# Mutations in a minibinder against a GIN domain protein

The target is a putative auto-transporter adhesin head GIN domain-containing protein from Sphingomonas.

Target sequence: MRTGALALPLLLAPLPALAAERVFSVGSFERVRVDGPFEVRIEAGASPGATASGERQLIERIAVAVNGGTLSVRLGTGGWGETFRADNAAPPVIVLRTPRLNSLAVSAGANVTVNRMAGQRVELSLAGSGRVEAARVDADQLAASLVGAGTITAGGQANRTRLITDGPGTIDASGLLTKDLTVLLTGPGETRARARYTASVTNTGLGKVTVAGDATCTVRSAGGGPVSCGKPAAK

Starting binder sequence: SQEEENNRLFERAYGRLMKMIGDGLKSGLLSEEAAMRIMEKLQVALETLDRVQQLHELQELQWQVMEEVEKGAQ

Co-folded model of the target and the binder:
Amino acid sequence: MRTGALALPLLLAPLPALAAERVFSVGSFERVRVDGPFEVRIEAGASPGATASGERQLIERIAVAVNGGTLSVRLGTGGWGETFRADNAAPPVIVLRTPRLNSLAVSAGANVTVNRMAGQRVELSLAGSGRVEAARVDADQLAASLVGAGTITAGGQANRTRLITDGPGTIDASGLLTKDLTVLLTGPGETRARARYTASVTNTGLGKVTVAGDATCTVRSAGGGPVSCGKPAAK
Amino acid sequence: SQEEENNRLFERAYGRLMKMIGDGLKSGLLSEEAAMRIMEKLQVALETLDRVQQLHELQELQWQVMEEVEKGAQ
């Protein structure tokens, strides 16, 4: 007589945690600041909106406010101390919607993507180790600045572009078609770009600058880091 | 900590801005008037903003210096 142990196969896999959602009531904005370890997706071409999803305890700490046409996303002050405990959980996902975005400033480890940025002047900045991806810029002037180890990627077109890379990070604007370009690279990082008419490159350290295209280039490389740039500034 | 990293990034960006202003003045491509305007904006930011917002302002001021130097080279 065999005792058939009915080993009911218990599903030992952990149940997926359900994402909580928050909807933020926001007014109009054309500028965004993100300061915290969030995943942010910005959808230009839609009515103003802001939502967050993720673990309830994490998304309840997120502060979203609009002041003077600038939407800010940050960690709130609710007793949260020196650390945000995102290292063991998926980062909160925040979706922002606006008819048009012309300014994006990012710090504190955020990962931000935006489908389009447009305006007379478009501004991108990143401080620290995060990531900014601007898929399509349509601007008269584009200004981008990176301080730290993060990455900015920009595509699209501009008439005049100014890039400042400071530290070990990378600005990759090789997908951006700009007429005139100014580059400053300080430190060991990298700047990639493309220019049609003119490029002015200053490289003060050992980092690498690559400017694709047939622009007439003026290059100052006091630090000795490699610079590849179109045609020399001569007839 | 994040606060310590923000302080290091601030110090780096601040030093870069001062270097850019100094080089612009030495070359003559940055006017004293433009340098004073930029320094006044910086002083306001240091007096009124927290460290994260000060860092964002430093990055914007660096663009303004670059733009003014380009104007001086024309």

All structures and changes in binding described here are computed, not measured.

## Arg8 to Lys, Val44 to Lys, His56 to Phe

In the starting binder, which serves as the first reference, Arg8 and Val44 make no steady target contact. His56, on helix 3, lies against target Arg33, Ala105 and Val106 and hydrogen-bonds to target Asp35.

The mutant is predicted to bind more tightly and becomes the reference. Phe56 gives up target Arg33 and Asp35 but adds Ser107 and Ser125. Its ring may suit these small side chains, though the two lysines, which remain outside the interface, could also contribute.

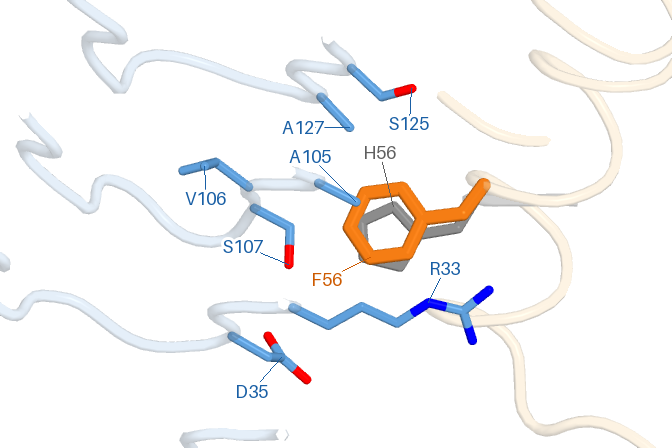
His56 to Phe, with the old side chain gray, the new one orange, and target residues including Asp35, Ala105 and Ser125 blue. Only one of the repeated predictions is pictured each time, with dashes for its possible hydrogen bonds; the discussion ignores those that don't recur across predictions.

## Leu9 to Thr, Gln53 to Asp

Leu9, on helix 1, rests on target Ala127 and Val147, while binder Gln53 grazes target Arg33.

Predicted binding is much weaker. Thr9 keeps both neighbors, and Asp53 even forms a salt bridge with target Arg33. The smaller, more polar threonine may cover the hydrophobic patch poorly.

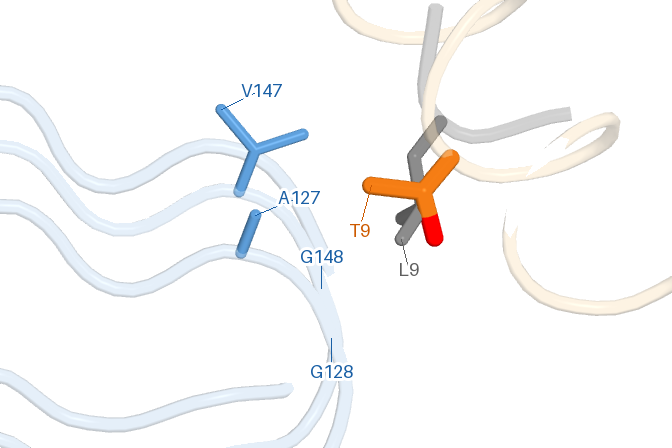
Leu9 to Thr beside target Ala127 and Val147.

## Asp50 to Phe, Val52 to Ile, Met66 to Ile, Glu70 to Asn

The binder's loop residue Asp50 has no steady partner. Val52 touches target Asp35, and Met66 covers target Arg162, Ile164 and Thr182. Glu70 pairs with target Arg160 and Arg162 and hydrogen-bonds to Thr182.

This mutant is expected to be a much weaker binder and cannot be placed reliably. Losing Glu70's charge is one plausible cause.

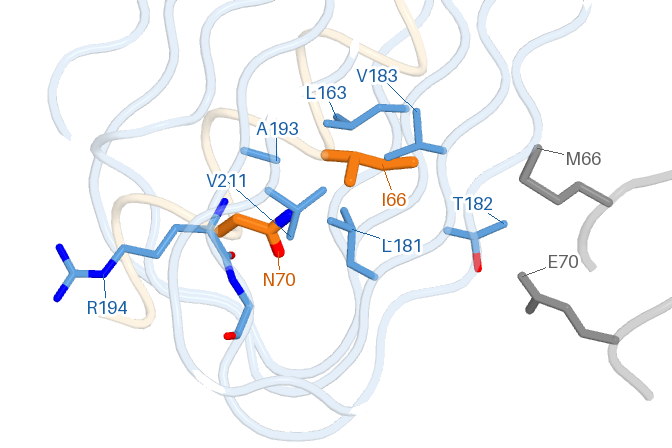
Met66 to Ile and Glu70 to Asn, overlaid on the reference pose near target Leu163 and Thr182.

## Gln2 to Ile, Glu60 to Gln

Gln2 touches target Trp80 and Ala108, and binder Glu60 sits near the like charge of target Glu123.

The pair is predicted to impair binding greatly, leaving the binding mode uncertain. Removing a repulsion ought to help, so the contacts offer no clear explanation.

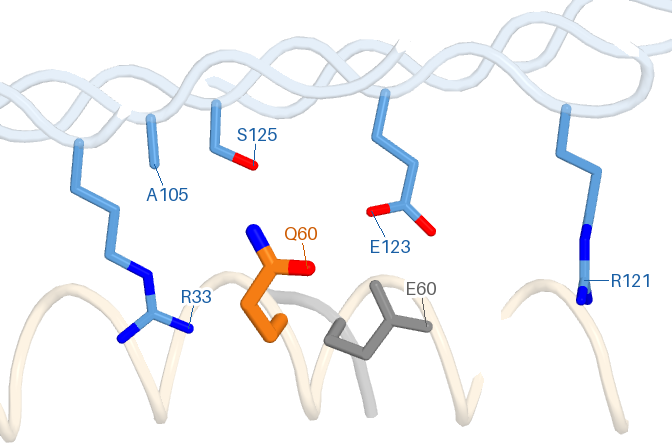
Glu60 to Gln near target Arg121 and Glu123.

## Asp50 to Gly, Val52 to Arg, Gln53 to Ala, Gln59 to His

Asp50 is unpaired, Val52 meets target Asp35, and Gln53 brushes target Arg33. Gln59 hydrogen-bonds to the backbone of target Leu126 and Ser145 and to the Ser145 side chain.

Predicted binding is far weaker, with no dependable structure. Histidine may fail to reproduce the amide's hydrogen bonds, though the other mutations could share the blame.

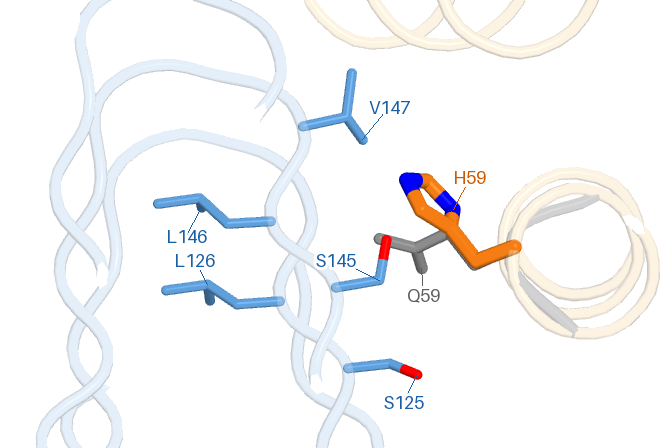
Gln59 to His, overlaid on the reference pose near target Leu126 and Ser145.

## Val52 to Pro, Phe56 to His, Gln62 to Asn, Glu70 to Tyr

Along helix 3, Val52 touches target Asp35, Phe56 covers the patch around target Ala105, and Gln62 skims target Ser145 and Ile164. Glu70 bridges target Arg160 and Arg162.

The mutant is predicted to bind much more weakly, and its position is unresolved. Tyrosine cannot form salt bridges, and proline may disturb the helix.

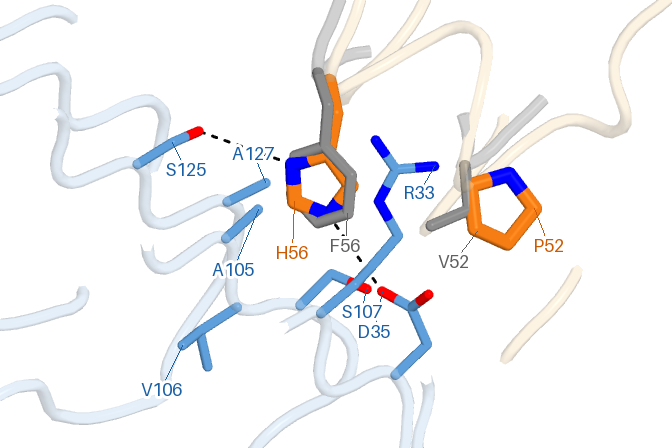
Phe56 to His and Val52 to Pro near target Asp35, Ala105 and Ser107.

## Arg16 to Leu, Gln53 to Glu, Phe56 to His, Glu60 to Arg

Arg16, on helix 1, hydrogen-bonds to target Thr186. Gln53 just reaches target Arg33, Phe56 lies over target Ala105 and its neighbors, and Glu60 faces target Glu123.

Predicted binding is stronger, and all four mutations enter the reference. Arg60 forms a salt bridge with target Glu123, and Leu16 rests against target Asp166, Leu184 and Thr186. Glu53 pairs with target Arg74, while His56 recovers its hydrogen bond to target Asp35. Turning repulsion into attraction and adding nonpolar contact probably help, but neither effect is isolated.

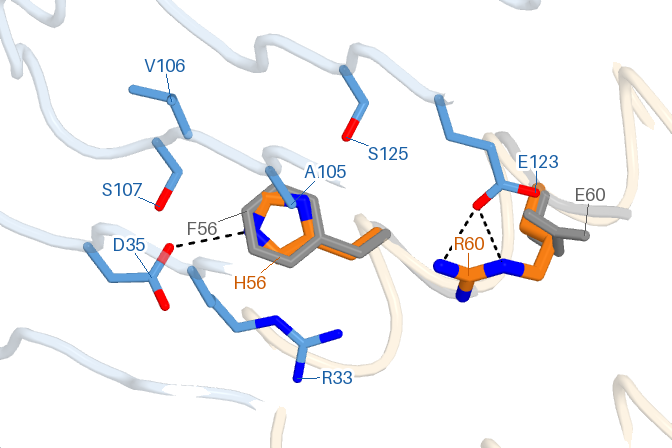
Phe56 to His and Glu60 to Arg near target Asp35, Ala105 and Glu123.

## Ala13 to Leu, Arg60 to Ala, Glu70 to Ile

Ala13 lightly touches target Val147 and Asp166. Arg60 pairs with target Glu123, and Glu70 with target Arg160 and Arg162.

The mutant is expected to be a weaker binder. Leu13 reaches target Val147 and Ile70 lies against target Arg162 and Thr182, but Ala60 has no steady partner. The binder also loses its salt bridges to target Arg74 and the Leu55 contact with target Ala127. The new packing apparently cannot replace the lost charge pairs.

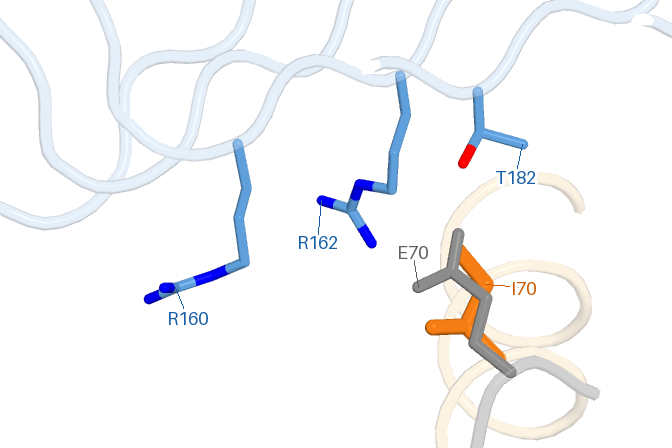
Glu70 to Ile beside target Arg160, Arg162 and Thr182.

## Leu9 to His, Glu53 to Arg, Glu67 to Asp

Leu9 covers target Ala127, Gly128 and Val147. Glu53 pairs with target Arg74, and Glu67 with target Arg121 and Arg162.

These mutations are predicted to impair binding severely. Asp67 keeps both bridges, but His9 loses target Ala127, and Arg53 abuts target Arg33. Repulsion between those arginines and poorer hydrophobic cover are likely causes.

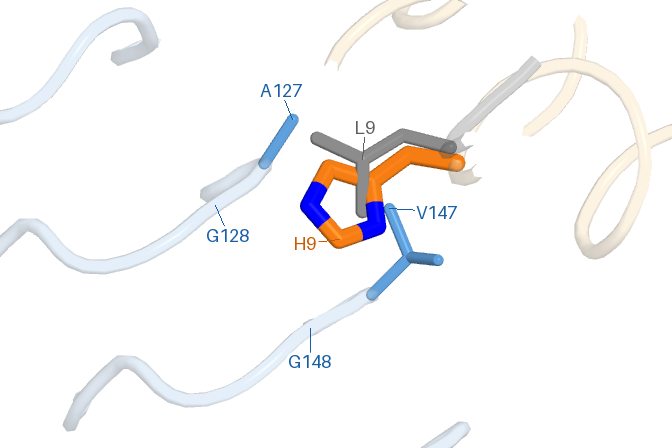
Leu9 to His beside target Ala127, Gly128 and Val147.

## Arg12 to Tyr, Val52 to Arg

Arg12, on helix 1, lies against target Val147 and forms a salt bridge with target Asp166. Val52 touches target Asp35.

Predicted binding is much weaker. Tyr12 only grazes the old partners, and Arg52 approaches target Arg74. The mutant seems to trade an attraction for a repulsion.

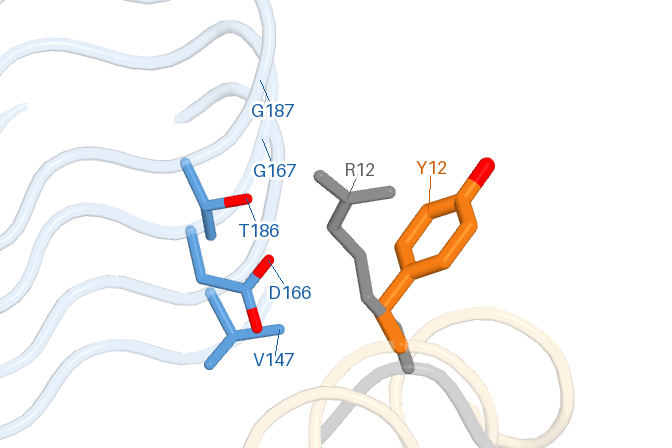
Arg12 to Tyr near target Val147 and Asp166.

## Leu55 to Ile, Lys71 to Glu

On helix 3, Leu55 rests on target Ala127, while Lys71 has no steady target contact.

The mutant is predicted to bind more tightly and becomes the reference. Ile55 merely brushes target Ala127 and Val147, and Glu71 remains unpaired. Elsewhere, binder Glu53 switches from target Arg74 to Arg33, and the His56 hydrogen bond moves from target Asp35 to Ser125. The mutated residues' own contacts do not explain the gain.

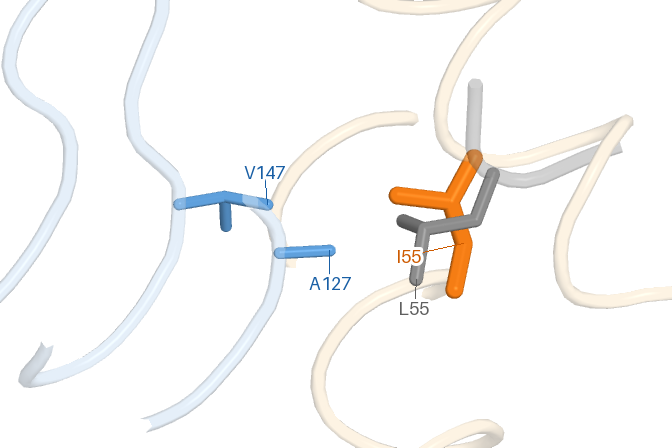
Leu55 to Ile beside target Ala127 and Val147.

## Arg12 to Tyr, Leu16 to Arg, Asp50 to Leu, His56 to Glu

Arg12 and Leu16 both meet target Asp166, and Asp50 now pairs with target Arg33. His56 covers target Ala105 and Val106 and hydrogen-bonds to Ser125.

The mutant is expected to be a far weaker binder, with no trustworthy placement. Removing two salt-bridging residues and a packed ring probably costs too much.

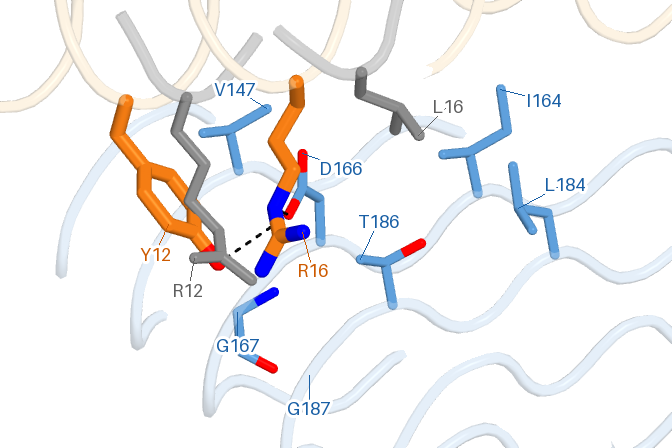
Arg12 to Tyr and Leu16 to Arg near target Asp166, Leu184 and Thr186.

## Arg12 to Lys, His56 to Tyr, Trp63 to Gln

Arg12 pairs with target Asp166, and His56 bonds to target Ser125. Trp63, on helix 3, spans the target's strands at Glu123, Leu124, Ala143, Ala144, Ser145 and Ile164.

Predicted binding is much weaker. The binder sits differently, and none of the new residues holds a steady contact. Losing the broad indole ring may remove an anchor.

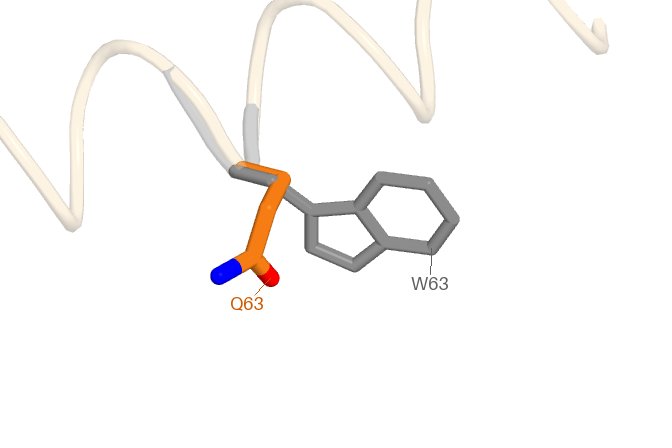
Trp63 to Gln, with the old binder overlaid on the new pose and no target residue close enough to draw.

## Trp63 to Glu, Glu70 to Gln

Trp63 stretches between target Glu123 and Ile164, and Glu70 bridges target Arg160 and Arg162.

The pair is predicted to impair binding greatly, and no reliable complex emerges. Glu63 could repel target Glu123, while Gln70 lacks the charge that suits the arginines.

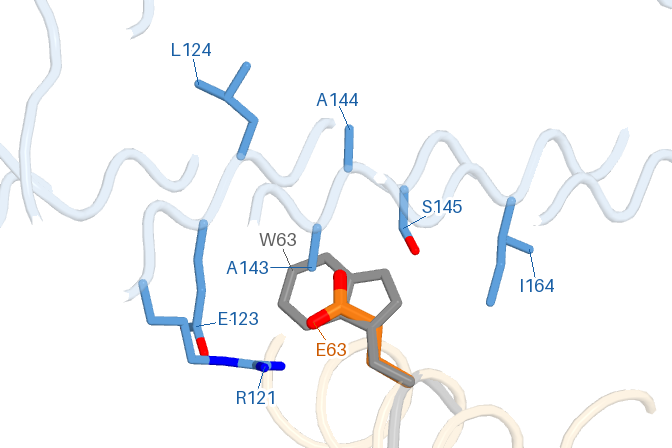
Trp63 to Glu, overlaid on the reference pose near target Glu123, Ala143 and Ile164.

## Arg12 to Ser, Trp63 to Ser

Arg12 engages target Val147 and Asp166, and Trp63 covers the surface around target Ala143.

This mutant is predicted to bind far more weakly and has no settled position. Serine is probably too small to fill either role.

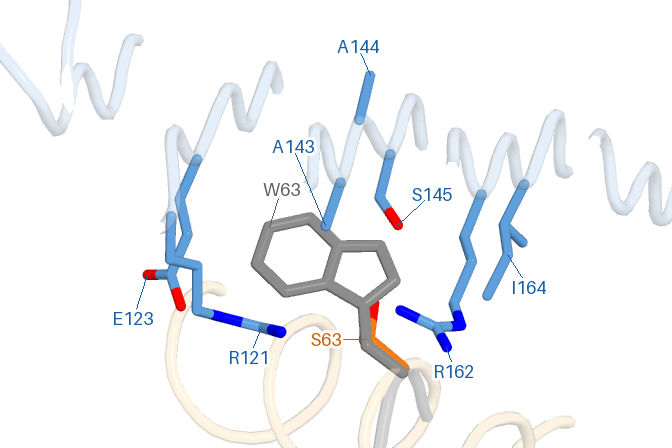
Trp63 to Ser, overlaid on the reference pose near target Ala143 and Ile164.

## His56 to Pro, Gln59 to Asn, Trp63 to Asn, Glu70 to His

These binder residues line one face of helix 3, with target partners that include Ser125, Leu126, Ala143 and Arg160, respectively.

Predicted binding is much weaker, and the new contacts are uncertain. Proline may distort the helix, and the shorter asparagines probably fall short of their partners.

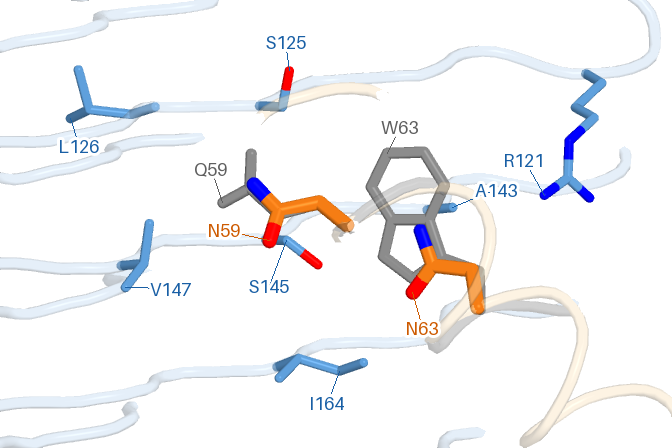
Trp63 to Asn and Gln59 to Asn, overlaid on the reference pose near target Leu126, Ser145 and Ile164.

## Leu16 to Trp, Ile55 to Met, Trp63 to Val, Glu67 to Asn

Leu16 touches target Asp166, Leu184 and Thr186, and Ile55 skims target Ala127 and Val147. Trp63 spans the target's strands, while Glu67 pairs with target Arg121 and Arg162.

The mutant is expected to be a much weaker binder and yields no convincing pose. Valine, though hydrophobic, probably covers too little surface, and losing Glu67's charge may add to the cost.

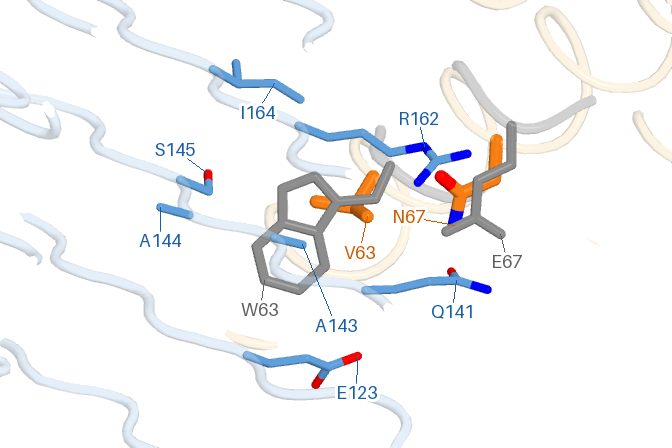
Trp63 to Val and Glu67 to Asn near target Ala143, Arg162 and Ile164.

## The final design and what the target favors

The best design is the reference reached with Leu55 to Ile and Lys71 to Glu. It also carries Arg8 to Lys, Arg16 to Leu, Val44 to Lys, Gln53 to Glu and Glu60 to Arg, with His56 restored. It is predicted to bind much more tightly than the start, through a confidently modelled interface.

Final binder sequence: SQEEENNKLFERAYGLLMKMIGDGLKSGLLSEEAAMRIMEKLQKALETLDRVEQIHELQRLQWQVMEEVEEGAQ

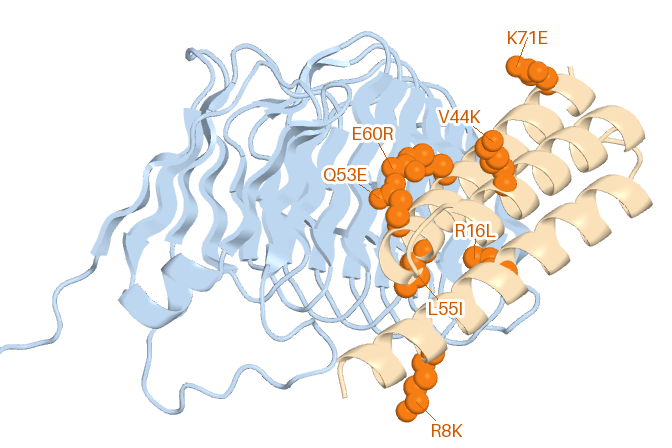
The final complex, with the target pale blue, the binder pale orange, and side chains that differ from the start as orange spheres.

The predictions favor a helix laid against the target's strands, with a broad aromatic at binder position 63, a backbone-bonding glutamine at 59, and histidine or phenylalanine at 56. On helix 1, leucines at 9 and 16 suit the patches around target Val147 and Leu184.

They also favor complementary charges around this core: binder Arg12 and Arg60 opposite target Asp166 and Glu123, binder Asp50 and Glu53 near target Arg33, and binder Glu67 and Glu70 beside target Arg121, Arg160 and Arg162.

Mutants with a smaller residue at 63, an uncharged one at 70, a polar one at 9, arginine at 52 or 53, or proline in helix 3 are all predicted to bind more weakly. Since every mutant combines mutations, each preference for a single position remains an inference.